User: How does a small helical binder grip a surface where greasy side chains lie among acids, bases and exposed backbone? My target is a GNAT family acetyltransferase from Bacteroidales.

Target sequence: MTLRPFLSDDAATILSWCKDKHAFRLWSADRYKDFPAKPEEMMAQYNGDNIYPLTAVVGDTIIGHILLRRPSEDKSIIRFGFVIVDNTKRGYGYGKQLLRQAIEYAREKLGAKQITLGVFCENISAVECYKSVGFRIKGDGSYLIDGDKWKEFEMEL

Starting minibinder: SLLRAINRIARRFYRLLESGEGDPKELAREAIKSLVRLLSRYNRRSGSLSRKEARRYQRSFFRYFDDENPPLAFFRFWFKLQRYALRLERAQ

Co-folded model of the target and the binder:
Amino acid sequence: MTLRPFLSDDAATILSWCKDKHAFRLWSADRYKDFPAKPEEMMAQYNGDNIYPLTAVVGDTIIGHILLRRPSEDKSIIRFGFVIVDNTKRGYGYGKQLLRQAIEYAREKLGAKQITLGVFCENISAVECYKSVGFRIKGDGSYLIDGDKWKEFEMEL
Amino acid sequence: SLLRAINRIARRFYRLLESGEGDPKELAREAIKSLVRLLSRYNRRSGSLSRKEARRYQRSFFRYFDDENPPLAFFRFWFKLQRYALRLERAQ
């Protein structure tokens, strides 16, 4: 598995990995108006100088996606978001492998000394995956998702 | 479309780098030749990209490559090029 820059042609495939609206909200939170999202909407999300969207590949096959961003002017802090693996390939350890490579990318290529993320509390498998690569829960928050308040953990590496 | 063609060139470039086949500098030269040809064809159709602009992107790509393999140089180049292609296609 290697990480390369996200390319616009990846968008349709990545968006297809959310099998229903609930999975889509676990992945995208409140960042998209409607499910399903269009590739052009994903491209619109990735329009800044503080973002580093990456696609995980094995050969020619795209396996996963992650956004790395600098949430502030402190360049040593990197925030992970939009973490997803192909829904047909879950259970093969690709989630951990993606995260390990993204951590290396953040440290080696972006100068990260601190890495953060948010994850919905109900997303147990994602929470356990983040813990397995060294993230710890440091706080909580919430999002208003389709009229309901969803609790999230703030995690830190 | 211009954007799809750029994506195809970028995917091929990263695939070949991953494989370890060939010299990275020669792979970069082939990618930039493909991009220059593509931008030239697009400009003939639309008139929106001057020869000066095409040469600027060519020089920019080689500068990023020659800055030693800093992981951001290739990312910034491809990301900027995709956003530029989107702007050109919208101007149609």
């Amino acid at each position: 598995m290697t990480l390369r820059p996200f390319l616009s042609d990846d968008a349709a495939t990545i968006l297809s990995w959310c099998k229903d609206k609930h999975a889509f909200r676990l992945w995208s939170a409140d960042r998209y108006k409607d499910f399903p999202a269009k590739p052009e909407e994903m491209m619109a999300q990735y329009n800044g100088d503080n973002i580093y969207p990456l696609t995980a590949v094995v050969g020619d096959t795209i396996i996963g996606h992650i956004l790395l961003r600098r949430p502030s002017e402190d360049k040593s802090i990197i925030r992970f978001g939009f973490v997803i693996v192909d829904n047909t390939k879950r259970g093969y350890g690709y989630g951990k492998q993606l995260l390990r490579q993204a951590i290396e990318y953040a440290r080696e290529k972006l100068g990260a000394k601190q890495i953060t993320l948010g994850v919905f509390c109900e997303n147990i498998s994602a929470v356990e995956c983040y813990k397995s690569v060294g993230f710890r829960i440091k706080g909580d928050g919430s999002y208003l998702i389709d009229g309901d308040k969803w609790k999230e953990f703030e995690m830190e590496l | 479309s211009l954007l799809r063609a750029i994506n195809r060139i970028a995917r091929r470039f990263y695939r070949l780098l991953e494989s370890g086949e060939g010299d990275p500098k020669e792979l970069a030269r082939e990618a930039i030749k493909s991009l220059v040809r593509l931008l030239s064809r697009y400009n003939r159709r639309s008139g929106s990209l001057s020869r000066k602009e095409a040469r600027r992107y060519q020089r920019s790509f080689f500068r990023y490559f020659d800055d030693e393999n800093p992981p951001l140089a290739f990312f910034r180049f491809w990301f900027k090029l995709q956003r530029y292609a989107l702007r050109l296609e919208r101007a149609q």

Model: It has to cover the greasy parts while finding partners for the polar groups it buries. Here, binder helix 1 runs along target Arg4, Pro5, Leu7, Ser8 and Asp9, while helix 4 reaches Pro5, Tyr52 and Pro53. All structures and outcomes come from comparing computed models, not from measurement.

User: Does binding get worse or better with Asn7Glu and Leu72His in the binder?

Model: Much worse, most likely. Binder Asn7 hydrogen-bonds to target Ser8 and the backbone of Ser8 and Asp9, while Leu72 only grazes the target near Tyr52. The changed binder has no reliable placement. An acid beside Asp9 is a plausible cause, but the changes come together. The start remains the working design.

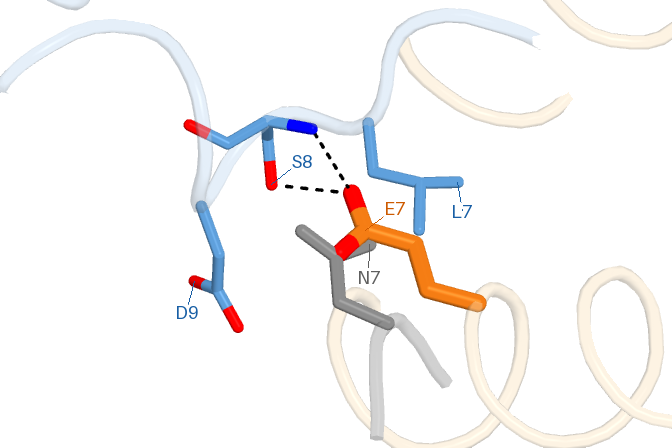
Asn7Glu beside target Leu7, Ser8 and Asp9, with the old side chain gray, the new one orange and target residues blue. Dashes in these pictures mark polar contacts in a single prediction; the text follows the consensus of the predictions, so the two can differ.

User: For Asn69Asp with Pro71Val, which way does binding go?

Model: Downward: predicted binding deteriorates. Neither binder position has a steady contact beforehand. Asp69, in a loop, gains a salt bridge to target Lys109, while Val71 finds no partner. Helix 1 meanwhile loses packing against target Thr2, Leu7 and Ser8, which may outweigh the bridge. Neither change is kept.

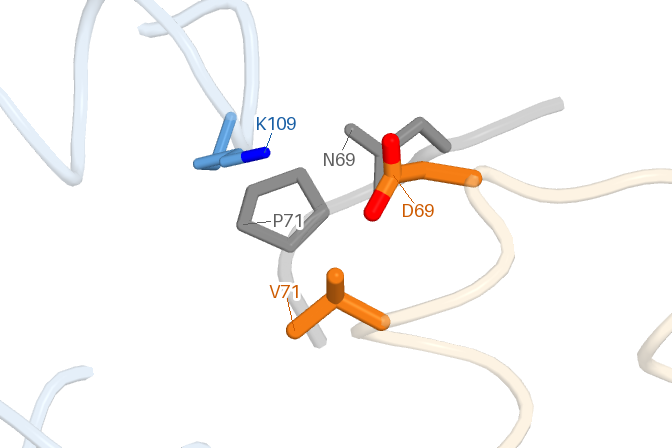
Asn69Asp and Pro71Val with target Lys109, the old binder laid onto the new pose.

User: In what direction, if any, would Leu72His with Arg90Gln move binding?

Model: Upward, in the prediction. His72 rests against target Tyr52, which leucine only brushed, and position 90 makes no steady contact either way. An unfavorable approach between binder Arg76 and target Arg70 also disappears. Ring packing may explain the gain, though neither change is isolated. This becomes the working design, and casts more suspicion on Glu7 in the first pair.

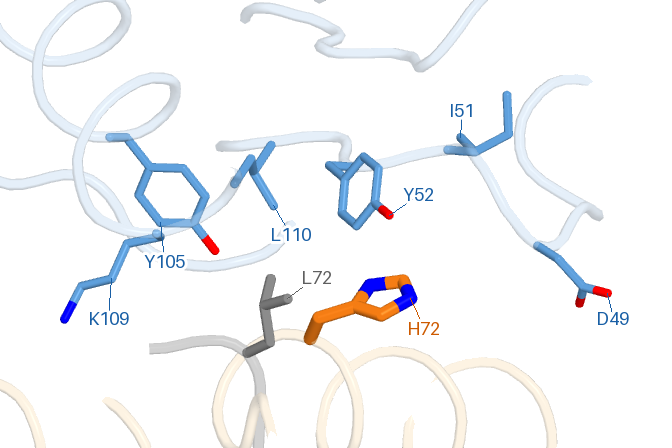
Leu72His among target Tyr52, Tyr105, Lys109 and Leu110.

User: Is Pro71Lys worse or better?

Model: Far worse, most likely. Binder Pro71 hardly reaches target Pro5, yet with lysine the model finds no convincing complex. So faint a contact does not explain that; proline's rigidity may shape the start of helix 4. Pro71 stays.

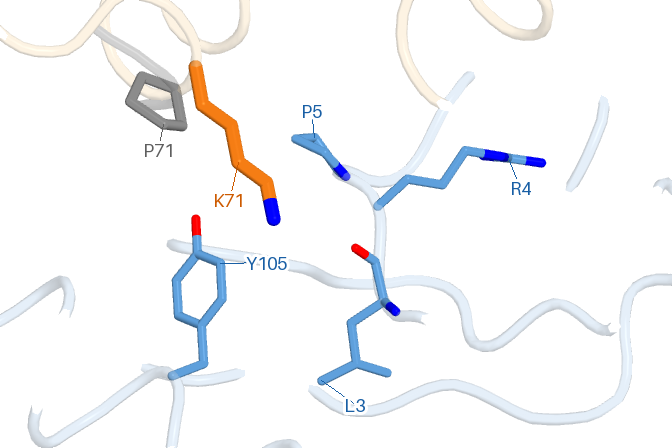
Pro71Lys near target Arg4, Pro5 and Tyr105, laid onto the earlier pose.

User: What direction do you expect for Phe75Thr with Gln82Phe?

Model: Sharply downward for predicted binding. Binder Phe75 covers target Pro5 and Pro53, whereas threonine only skims Pro5 and Tyr105. Gln82 lies against target Leu7 and hydrogen-bonds to Ser8; phenylalanine instead meets Phe6 and Met43. The binder shifts, and Asn7 loses its backbone hydrogen bonds. Either change could be responsible, and both are dropped.

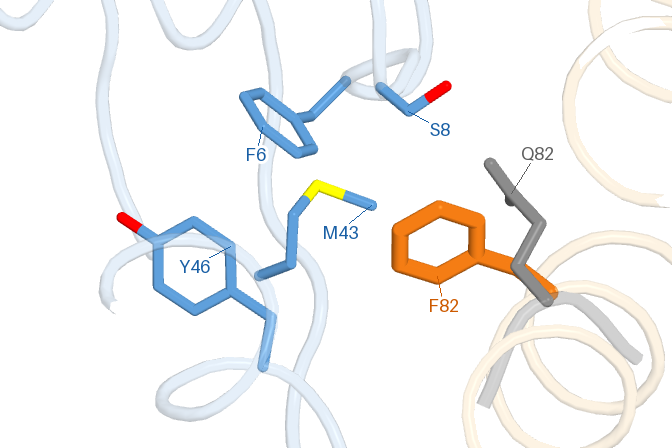
Gln82Phe with target Phe6, Ser8, Met43 and Tyr46, the old binder laid onto the new pose.

User: Where would Asn7Ile move binding?

Model: Far downward, the model suggests, with no dependable pose. Isoleucine is close to asparagine in size, but its side chain cannot make the hydrogen bonds to target Ser8 and Asp9. That probably leaves polar groups covered and unpartnered. Asn7 stays.

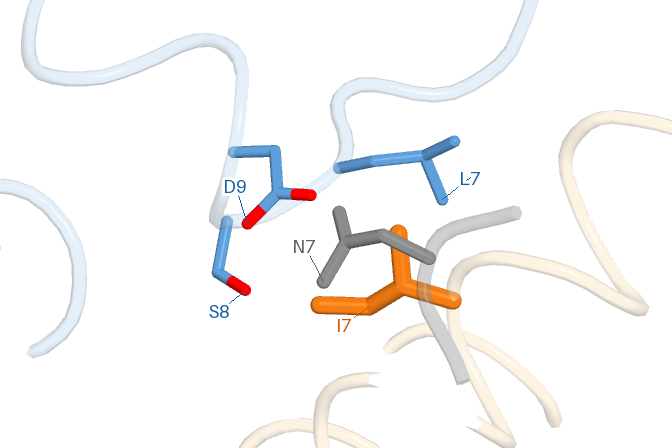
Asn7Ile beside target Leu7, Ser8 and Asp9.

User: Do Arg15Lys and Gln82Thr make binding worse or better?

Model: Most likely neither. Binder Lys15 forms a salt bridge with target Asp60, which arginine barely reaches in the working design. Thr82 gives up target Leu7 and Ser8 for Met43. As the pose shifts, Asn7 trades its backbone hydrogen bonds for one to the Asp9 side chain. Gains and losses seem to cancel, so the working design stands.

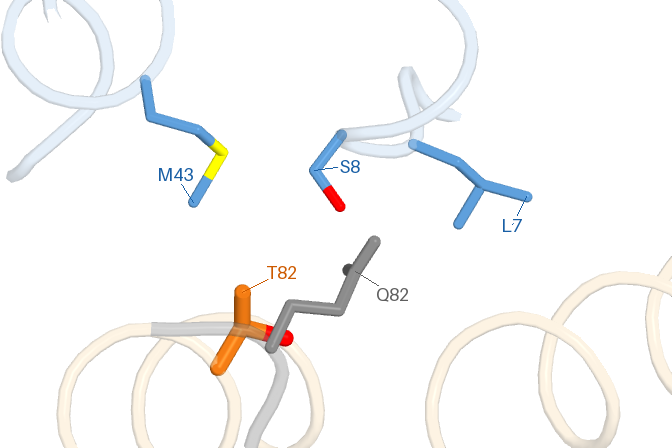
Gln82Thr with target Leu7, Ser8 and Met43.

User: Give me the direction for Phe75Ile with Gln82Asn.

Model: Downward: computed binding deteriorates greatly, and no trustworthy pose emerges. Isoleucine replaces the ring over target Pro5 and Pro53 with a branched chain, and asparagine shortens the amide that reaches Ser8. Their effects cannot be separated, and neither is kept.

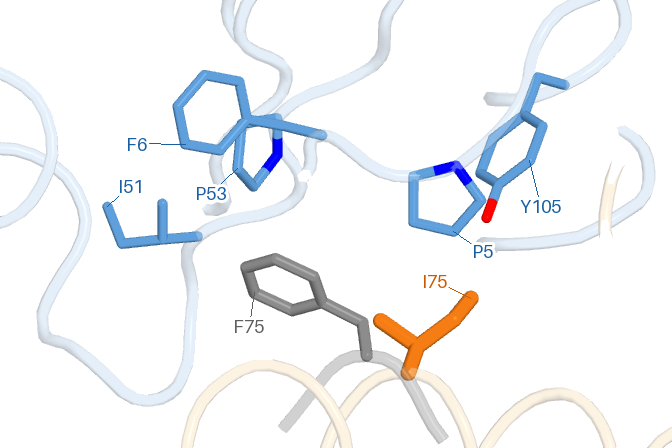
Phe75Ile near target Pro5, Pro53 and Tyr105, laid onto the earlier pose.

User: How would Arg76Tyr with Gln82Arg move it?

Model: Steeply downward, by prediction. In the working design, binder Arg76 forms a salt bridge with target Asp49, which tyrosine cannot do. Arg82 brings a long, charged chain to glutamine's place by target Leu7 and Ser8. Either might explain why the binder no longer docks convincingly, and both are discarded.

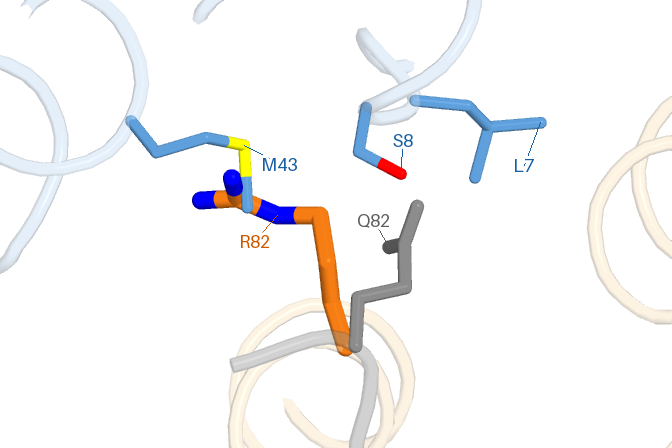
Gln82Arg near target Leu7, Ser8 and Met43, laid onto the earlier pose.

User: Worse or better with Arg15Ser and Pro71Ile?

Model: Much worse, most likely, without a credible pose. Binder Arg15 and Pro71 only graze target Asp60 and Pro5, respectively, so contacts explain little. Losing proline again fits a structural role for it, though serine may contribute. The working design is unchanged.

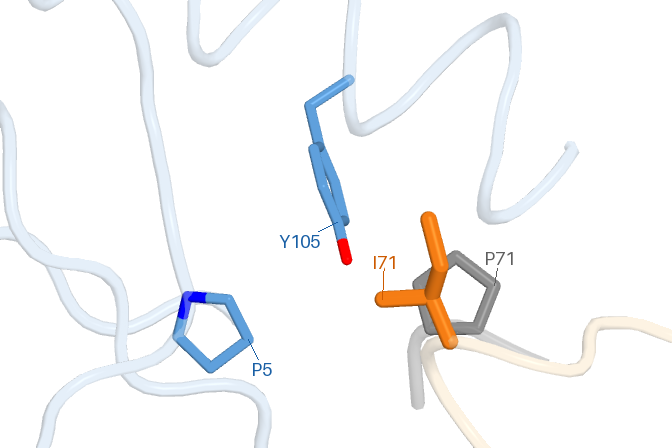
Pro71Ile near target Pro5 and Tyr105.

User: And the direction for Trp78Phe?

Model: Upward: predicted binding improves. Neither ring at this helix 4 position touches the target steadily, and the only new interaction is a like-charge approach between binder Arg11 and target Arg4. The contacts do not explain the gain; perhaps the smaller ring lets the helices settle differently. Phe78 joins the working design.

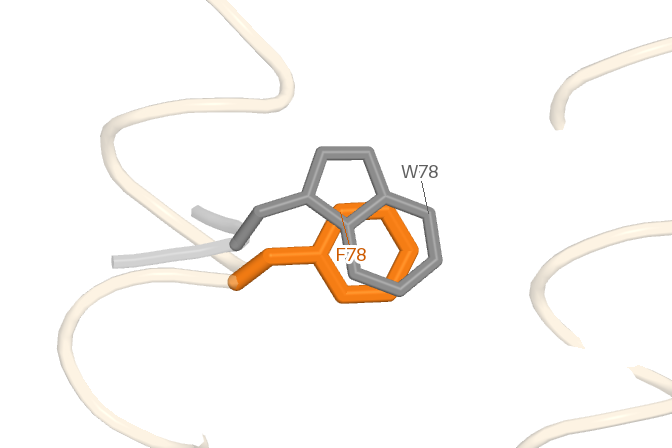
Trp78Phe, with no target residue close enough to be drawn.

User: In what direction would Asn7Asp take binding?

Model: Far downward, in the model. Aspartate still hydrogen-bonds to target Ser8 and lies against Leu7 and Ser8, but loses Asp9. The binder shifts, pulling His72 off target Tyr52 and Phe75 off Pro53. Aspartate has asparagine's shape without its hydrogen-bond donor, and its charge probably repels Asp9. Asn7 is retained.

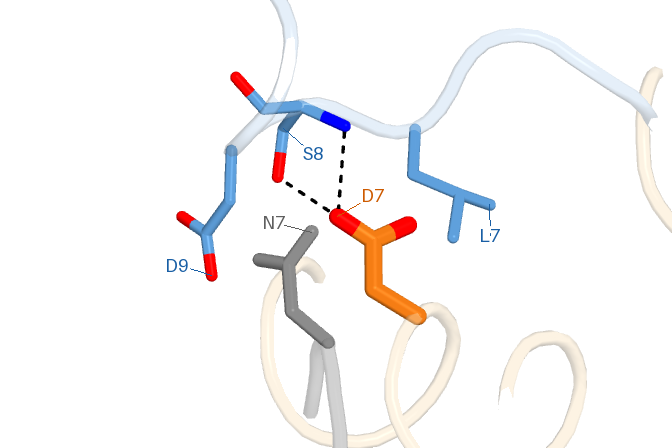
Asn7Asp beside target Leu7, Ser8 and Asp9.

User: Does Ala10Asn make things worse or better?

Model: Far worse, most likely. Binder Ala10 in helix 1 sits against target Leu7, and with asparagine no reliable complex forms. A larger, polar side chain presumably fits poorly against that leucine. Alanine stays.

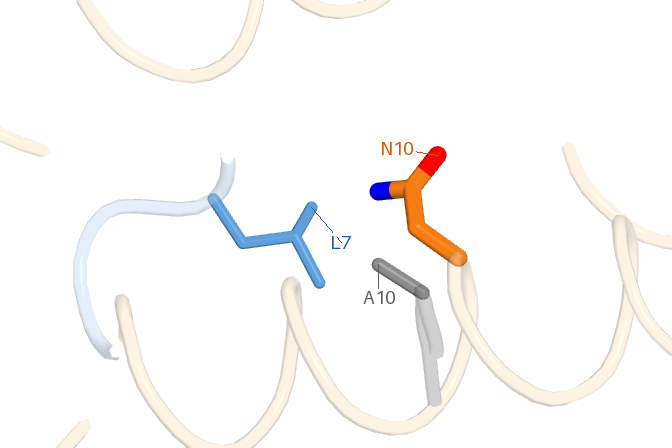
Ala10Asn beside target Leu7.

User: Which way does binding go with Asn7Lys?

Model: Downward: modelled binding falls greatly, and the binder finds no settled position. A positive charge might seem suited to target Asp9, but long, flexible lysine probably cannot reproduce the short amide's hydrogen bonds around Ser8 and Asp9. The change is rejected.

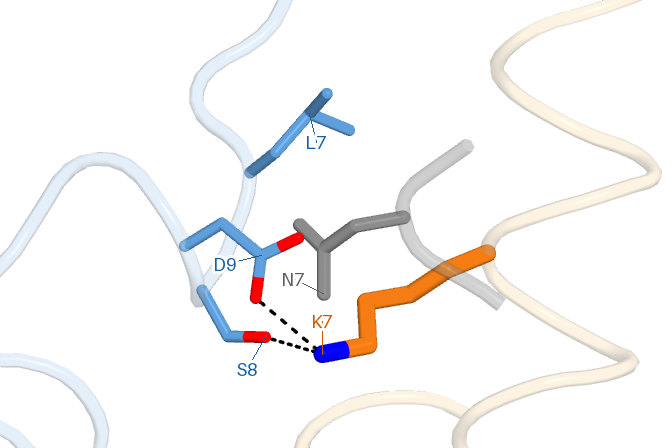
Asn7Lys beside target Leu7, Ser8 and Asp9.

User: Where would Asn69Asp with Phe75Val move binding?

Model: Upward, according to the prediction. Binder Asp69 turns a glancing contact into a salt bridge with target Lys109, while Val75 keeps Pro5 and releases Pro53. The pose shifts: Asn7 exchanges its backbone hydrogen bonds for one to the Asp9 side chain, and binder Glu18 bonds to the backbone of target Gly59. The bridge may help, but it also appeared in the unfavorable pair with Val71, and neither change is tested alone. Both are kept.

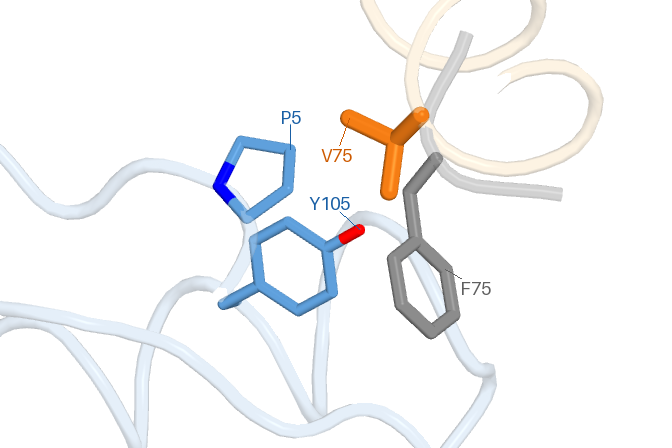
Phe75Val with target Pro5 and Tyr105, the old binder laid onto the new pose.

User: Which design comes out best overall?

Model: That last one, carrying Asn69Asp, Leu72His, Phe75Val, Trp78Phe and Arg90Gln. Its modelled interface is confident, and its predicted binding is far better than the start's.

Final sequence: SLLRAINRIARRFYRLLESGEGDPKELAREAIKSLVRLLSRYNRRSGSLSRKEARRYQRSFFRYFDDEDPPHAFVRFFFKLQRYALRLEQAQ

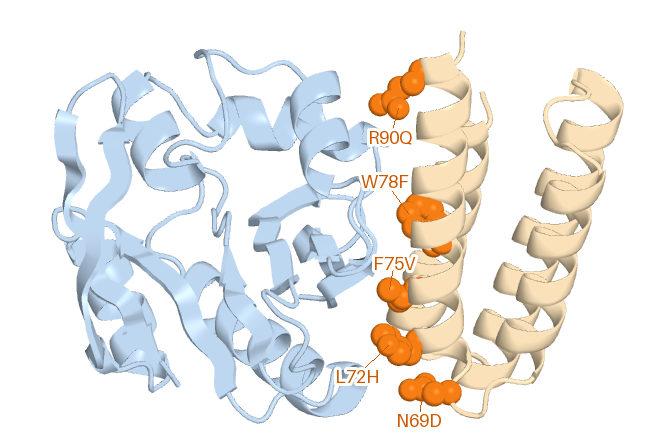
The final complex, with the target pale blue, the binder pale orange and side chains that differ from the start as orange spheres.

User: So what does this target want from a binder?

Model: On helix 1, the predictions favor a short, neutral amide at position 7, hydrogen-bonding to target Ser8 and Asp9, and a small residue at 10. In the final model, binder Arg11 and Arg15 pair with target Asp9 and Asp60, while Tyr14 lies over Arg4 and Pro5.

On helix 4, they favor nonpolar cover for target Pro5 from Val75, Phe78 and Phe79, with the phenylalanines also reaching Leu7, Tyr52 and Pro53. Binder Gln82 and Leu86 meet target Met43. Polar partners complete the surface: Asp69 for target Lys109, His72 for Tyr105 and Arg83 for Asp49.

The predictions argue against charged or greasy replacements for Asn7, polar bulk at 10, and replacing Pro71. Positions 75 and 82 are less clear because they only change in pairs: valine at 75 and threonine at 82 are accommodated, while the other replacements there appear only in designs predicted to bind much worse.